# Shaping a nanobody against a ChsH2 OB-fold protein

The target is a ChsH2 C-terminal OB-fold domain-containing protein from the Terrabacteria group.

Target sequence: MSRSAEENIIYEGRIRMPYTWAAGETSSYFLTQLRDHAKLWGTRCSACQMIFIPPRKNCPRCVTADTNWVELPSRGVLQTYTVINFSEPLLQPSEPPYIYGIVKLDGADTGLTHFLGEVDPEKLRTGMRMEAVFKKKEERCGRITDLLYFRPEGGSGL

Starting nanobody, numbered sequentially: QVQLVESGGGVVQPGRSLRLSCAASGSTGILLSMGWYRQAPGKQRELVASIGGLVIKTNYADSVKGRFTISRDNSKNTMYLQMNSLKPEDTAVYYCYALYYDLDYDGEVSFYDYWGQGTQVTVSS

Folding the sequences together gives this model.
């Protein structure tokens, strides 16, 4: 019998979430706002006015143009999703699938990729309204996982 | 570090019911799934039931379908196993299991599993 506290099995997944983070100052502000206030922040390019999330210190379209912080609603539209059927011999073979999707937050010009939750995969549809679910304040620790997942608004994915 | 604490085991007669509880604490990641495994003496640990943390899905071993029900109370970070119509074959140590994941800045997903210490269920004929 394994001792759970001393023998946790840790391995990196075979799936890479397509996050791109700016320099540490930019990510520190984003994560602090997420931790302390359950707020999602993007950045707006001073030249082309596009609003990016995840936030970027410099505009990826204009290259050298600076960006300014913009708070975004924690609600948006599901643009696409992928259902991953996870099976790993070191984990239980009948694990439930997990789902990640691209959610375009209201007011953003880019999509944010994250996990989806409180959802039946057969009921997901592109174009659905989605809302963020955050860890309880006392459980948030300044990591991207303080944002737990996006779920369909009003339980429509149940 | 996540800790899982089971309760609700005991000795019962065949045909009776028990309800197991598993309280989870200390998580820094996101729950992918929770479940119950059991191990009888001299046998390998086997899945009894699991429930998704993100996706709404439950799974049951064939031997317990229709008799056992798994559920979660997210407000209490607690998982339950309602065991009805217990049989002597259900005698085992029952373990709570939880699988979590975390996501780093580069978008790499890491998985962590945790086990409880187990609770004895004995169905005496």
């Amino acid at each position: 019998m394994s001792r759970s506290a001393e023998e946790n099995i840790i391995y990196e997944g075979r799936i890479r979430m397509p996050y791109t983070w700016a320099a540490g100052e930019t990510s520190s502000y984003f994560l602090t706002q997420l931790r302390d206030h359950a707020k999602l922040w993007g950045t707006r390019c001073s030249a082309c006015q596009m609003i990016f999330i995840p936030p970027r210190k410099n505009c990826p379209r204009c290259v050298t143009a600076d960006t300014n912080w913009v708070e975004l609603p924690s609600r948006g539209v599901l643009q696409t999703y992928t259902v991953i059927n996870f099976s790993e011999p070191l984990l239980q073979p009948s694990e439930p699938p997990y789902i990640y999707g691209i959610v375009k937050l209201d007011g953003a010009d880019t999509g944010l990729t994250h996990f989806l939750g409180e959802v039946d995969p057969e009921k997901l549809r592109t174009g659905m309204r989605m809302e963020a679910v955050f860890k309880k304040k006392e459980e948030r620790c300044g990591r991207i996982t303080d944002l737990l997942y996006f779920r369909p608004e009003g339980g429509s994915g149940l | 570090q996540v800790q899982l604490v089971e309760s609700g085991g005991g000795v019962v007669q065949p045909g009776r019911s028990l309800r197991l509880s598993c309280a989870a604490s200390g998580s820094t990641g996101i729950l992918l799934s929770m479940g119950w495994y059991r191990q009888a003496p001299g046998k390998q640990r086997e899945l009894v039931a699991s429930i998704g943390g993100l996706v709404i899905k439950t799974n049951y071993a064939d031997s317990v379908k229709g008799r056992f029900t798994i559920s979660r109370d997210n407000s209490k970070n607690t998982m339950y196993l309602q065991m009805n119509s217990l049989k002597p074959e259900d005698t085992a140590v029952y373990y709570c299991y939880a699988l979590y994941y975390d996501l780093d800045y580069d978008g790499e997903v890491s998985f962590y599993d945790y086990w409880g210490q187990g609770t004895q269920v004995t169905v005496s004929s």

All structures and binding effects here are predictions from computer-modelled interfaces, not measurements.

## CDR2 and its neighbours

Is any binding penalty predicted from S50->I, at a CDR2 serine that only grazes target Q92 and S94? None; it's a bonus, and this design becomes the reference, the best so far and the base for further edits. Isoleucine rests against target P96, probably a welcome nonpolar partner, and binder Y97 gains a hydrogen bond to target E95.

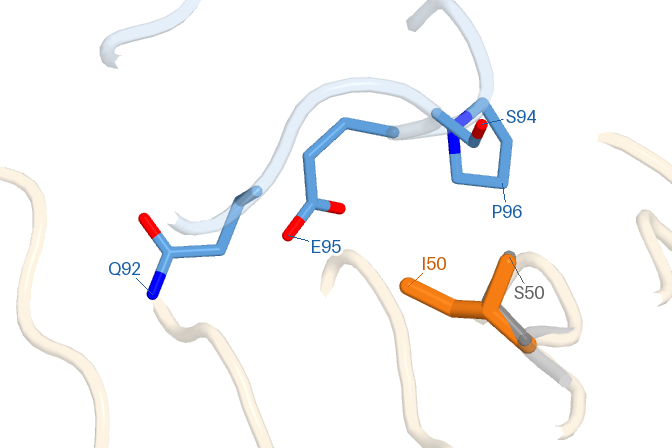
S50->I near target S94, E95 and P96, with the old side chain gray, the new one orange and target residues blue. These views use one predicted model apiece and draw its polar contacts as dashes; the discussion ignores those that don't recur across predictions.

Should we expect S33->D + G52->D + Y97->S + Y112->S to boost binding? Binder S33 and Y97 hydrogen-bond to target E95, while G52 brushes target P96 and Y112 target I9. No, expect a steep decline. No reliable pose emerges. New acids near E95 may be repelled, but no single edit can be blamed.

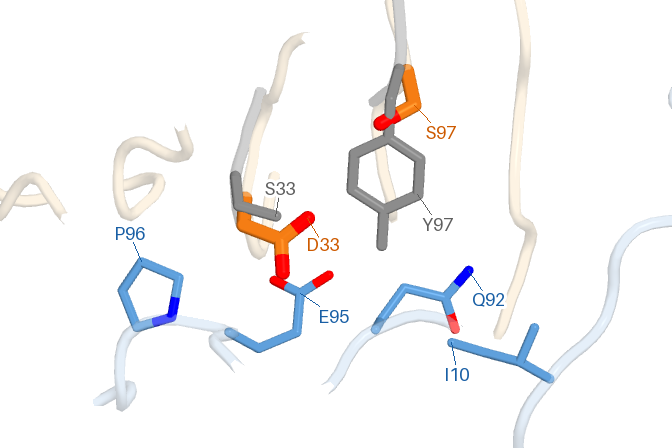
S33->D and Y97->S near target Q92, E95 and P96, laid onto the earlier pose.

Binder V55 nestles among target P97, Y98, I99 and P121. Does V55->M improve predicted recognition? No, recognition worsens. Methionine loses Y98, and neighbouring binder I56 loses its backbone hydrogen bond with target V119. The longer side chain probably pushes CDR2 out of place.

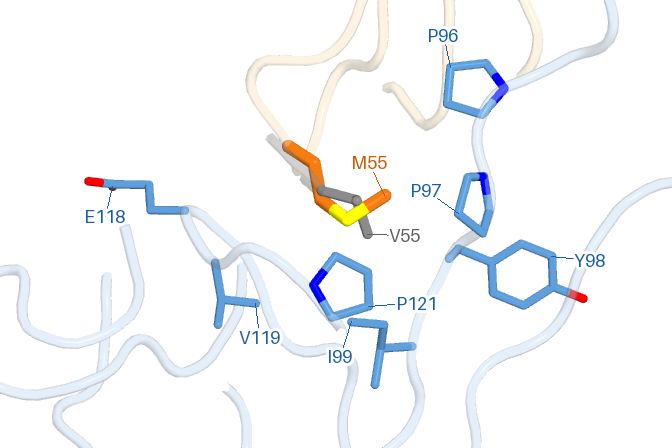
V55->M among target P97, Y98, I99 and P121.

## CDR3 and the CDR2 strand

In CDR3, L103 lies against target Y19 and I144, and its backbone hydrogen-bonds to target R143. Where does L103->W stand in predicted binding? Ahead of the reference, which it replaces. Tryptophan packs against R143, and binder L32 gains contact with target F115. A broad ring plausibly suits arginine's long, flat-ended side chain.

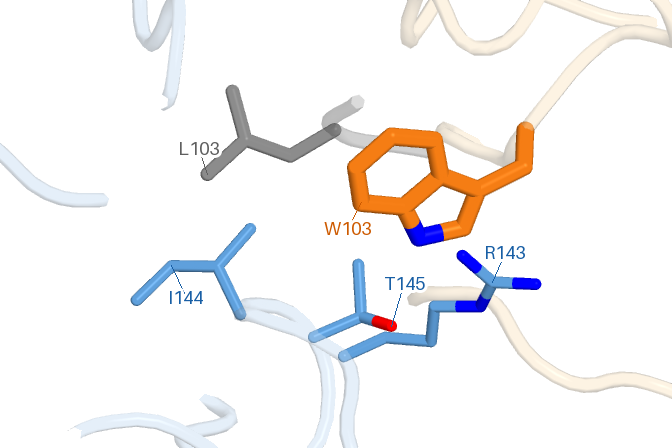
L103->W beside target R143, I144 and T145, with the old binder laid onto the new pose.

Any predicted penalty from I50->S + I51->M + D104->N + Y105->D? Binder I50 touches target E95 and P96, I51 skims P96, and the other two have no lasting contact. None; it's a bonus, and all four edits carry forward.

The restored serine hydrogen-bonds to the backbone of target S94. In the framework, Y37 now bonds to target E95 and L47 meets target P93 and S94, though CDR1 loses bonds to target K135 and T145. Closer framework contact may explain the gain, but the credit belongs to the group.

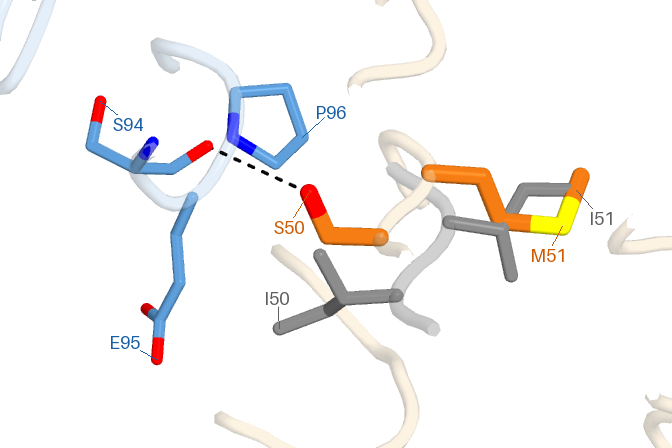
I50->S and I51->M near target S94, E95 and P96.

Should we expect a boost from V55->Y, where valine fits against target P97, I99 and P121? No, expect a sharp decline, with no dependable pose. As with methionine, the likeliest explanation is too little room.

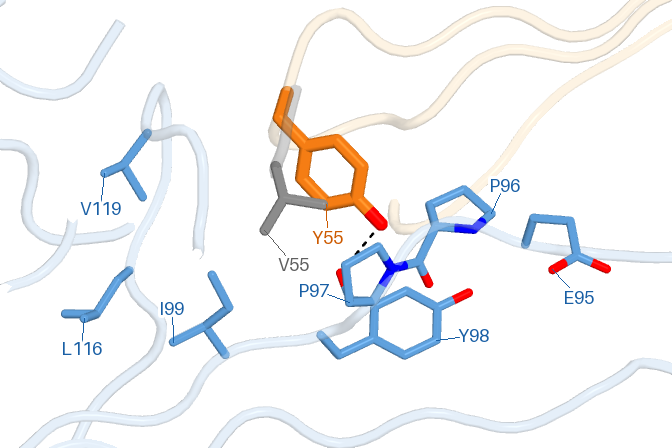
V55->Y near target P97, Y98, I99 and V119.

## Nonpolar contacts across the loops

Does I30->T + I56->L + S110->Q + F111->M improve predicted recognition? Binder I30 packs against target F115, T145 and L148, and I56 against target E118, V119 and L158. Binder S110 grazes target R16, while F111 covers target R14, I15 and Y98. No, recognition worsens greatly.

Threonine keeps only F115, leucine loses L158, glutamine finds no stable partner and methionine keeps only Y98. Binder D113 also loses a salt bridge to target R14. Thinner nonpolar packing probably contributes, though the edits cannot be separated.

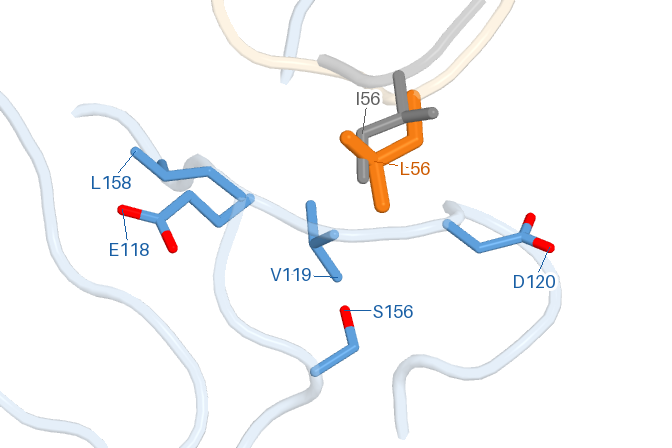
I56->L beside target E118, V119 and L158.

Where does F111->Y alone stand, given that phenylalanine's contacts with target R14, I15 and Y98? About level with the reference in predicted binding, so phenylalanine stays. Tyrosine holds only Y98, suggesting that the R14 and I15 contacts add little.

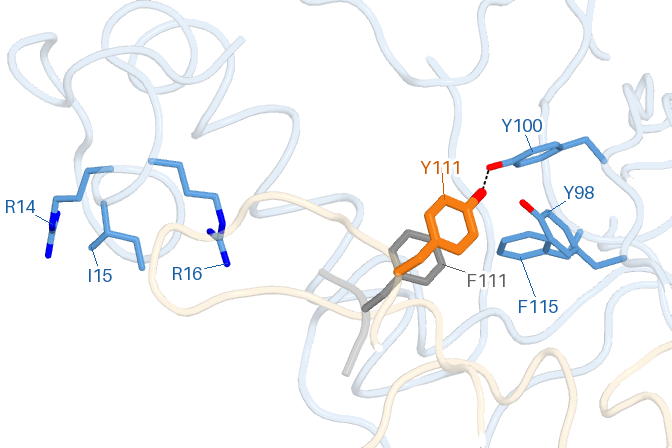
F111->Y near target R14, I15 and Y98.

## Around target R14 and E95

Any predicted penalty from L32->K + S33->Y + V55->M + D113->W? Binder L32 sits against target Y98 and F115, S33 skims target E95 and P96, V55 fills its usual niche, and D113 pairs with target R14. Yes, a heavy penalty, and no convincing pose. V55->M was already unfavourable alone, and lysine may be costly to bury in a nonpolar patch, but the shares are unknown.

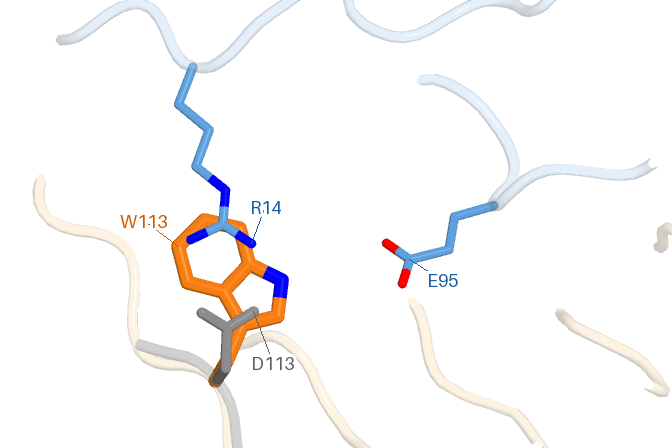
D113->W near target R14 and E95, laid onto the earlier pose.

Should we expect a boost from D113->K, which reverses the charge of the CDR3 residue salt-bridged to target R14? Yes, a boost is likely, and this becomes the reference. The pose shifts and lysine bridges to target E95 instead, while binder G29 regains its backbone bond to target K135. E95, already bonded to binder Y37, seems the more useful partner.

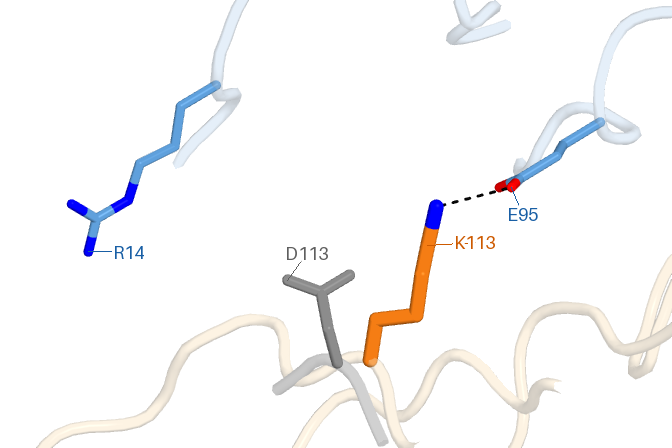
D113->K with target R14 and E95.

Does G52->Q + V55->W + I56->H + K113->H improve predicted recognition? Binder G52 brushes target P96, V55 sits by target P97, I99 and P121, I56 pairs backbones with target V119, and K113 holds target E95. No, recognition is far worse, with no trustworthy pose. Crowding in CDR2 and removal of the positive charge are both plausible causes.

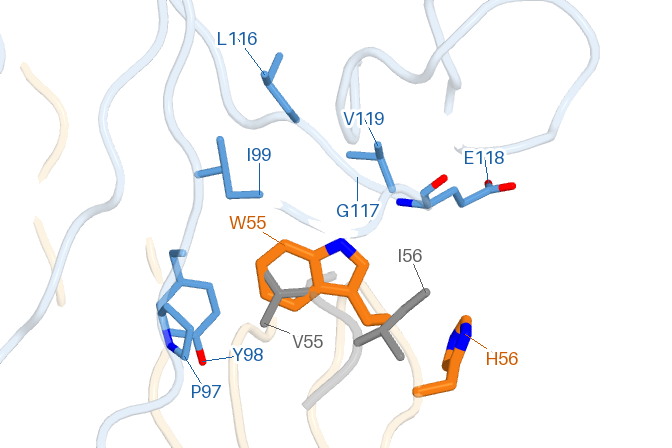
V55->W and I56->H near target P97, I99, E118 and V119.

Binder Y97, at the base of CDR3, leans on target E95. Where does Y97->N stand in predicted binding? Roughly level with the reference, so tyrosine remains. Asparagine hardly reaches E95, while binder L99 picks up target Y98. The ring appears dispensable in this setting.

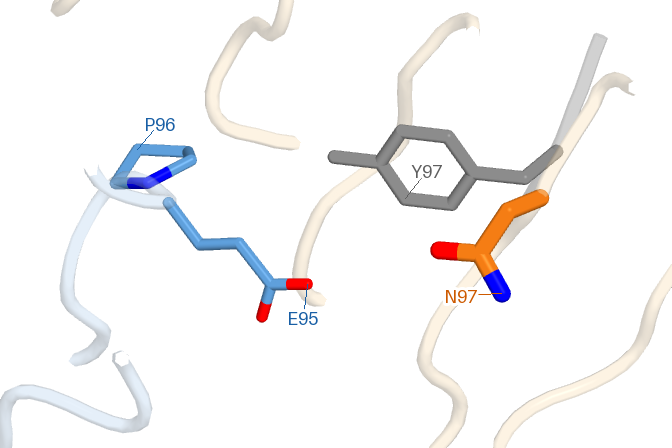
Y97->N near target E95 and P96.

## The CDR3 tip and the sides of CDR2

Binder W103 now spans target R143, I144 and T145, hydrogen-bonding to T145. Any predicted penalty from W103->L? Yes, a penalty. The pose shifts, and leucine touches I144 and bonds to R143 through its backbone, but loses T145. Binder G29 releases target K135, and a new salt bridge from binder D102 to R143 does not compensate. Both directions of this swap favour tryptophan, probably for its broader surface.

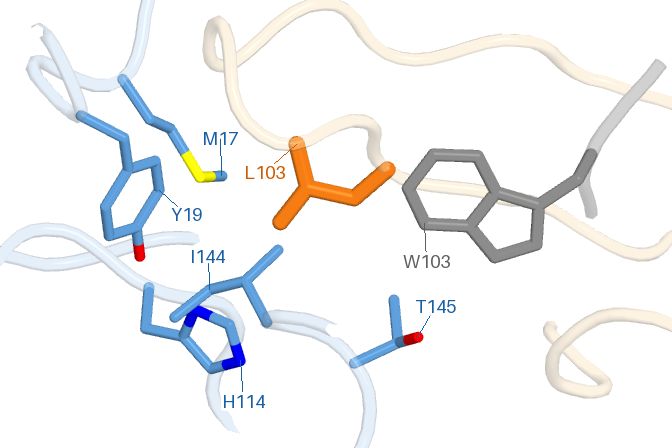
W103->L near target I144 and T145, with the old binder laid onto the new pose.

Should we expect S50->V to boost binding, where serine hydrogen-bonds to the backbone of target S94? No, expect a decline. Valine reaches target P96 but cannot make that bond, and binder Y37 and L47 lose target E95. Why, then, did isoleucine help earlier? That edit replaced a serine that was barely engaged, so the preference probably depends on the surrounding contacts.

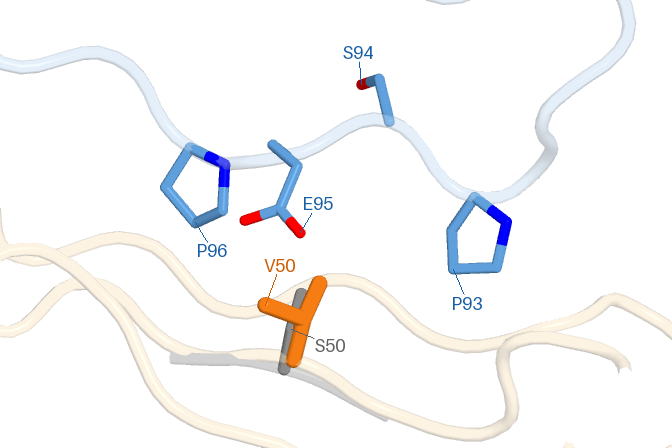
S50->V near target S94, E95 and P96.

Binder L54 packs against target F115 and Y149 and pairs backbones with target E118. Does L54->F improve predicted recognition? No, recognition worsens. Phenylalanine keeps E118 and Y149 but loses F115. As the pose shifts, binder V55 leaves target P97 and S50 loses its hydrogen bond. The rigid ring probably fits less well than leucine.

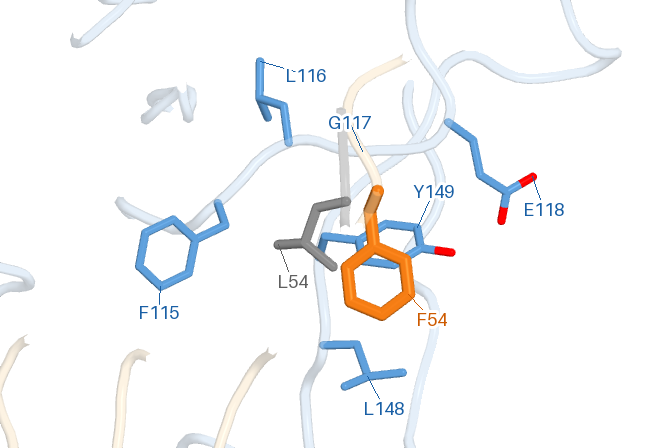
L54->F among target F115, E118 and Y149.

## What the target asks for

The best design overall is the one that introduced K113. It carries I51->M + L103->W + D104->N + Y105->D + D113->K, has a confidently modelled interface, and is predicted to bind far better than the start.

Final sequence: QVQLVESGGGVVQPGRSLRLSCAASGSTGILLSMGWYRQAPGKQRELVASMGGLVIKTNYADSVKGRFTISRDNSKNTMYLQMNSLKPEDTAVYYCYALYYDWNDDGEVSFYKYWGQGTQVTVSS

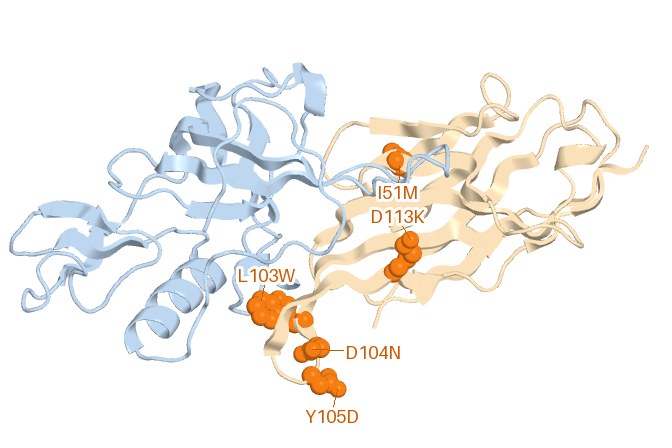
The final complex, target pale blue and binder pale orange, with side chains that differ from the start as orange spheres.

The predictions favour aliphatic side chains in CDR2: leucine at 54 against target F115 and Y149, compact valine at 55 among target P97, I99 and P121, and I56 beside target V119, with the backbone pairing intact. In CDR1, I30 and L32 cover target F115, although neither was edited alone.

In CDR3, they favour tryptophan at 103 along target R143 to T145, and a positive charge at 113 facing target E95. Serine suits position 50 once it bonds to target S94 and the framework is engaged. Y97 tolerates asparagine and F111 tolerates tyrosine, without predicted gain.

The clearest thing to avoid is extra bulk at 54 or 55. Acids near target E95 and polar replacements at 30 or 32 also look risky, though that evidence comes only from combined edits.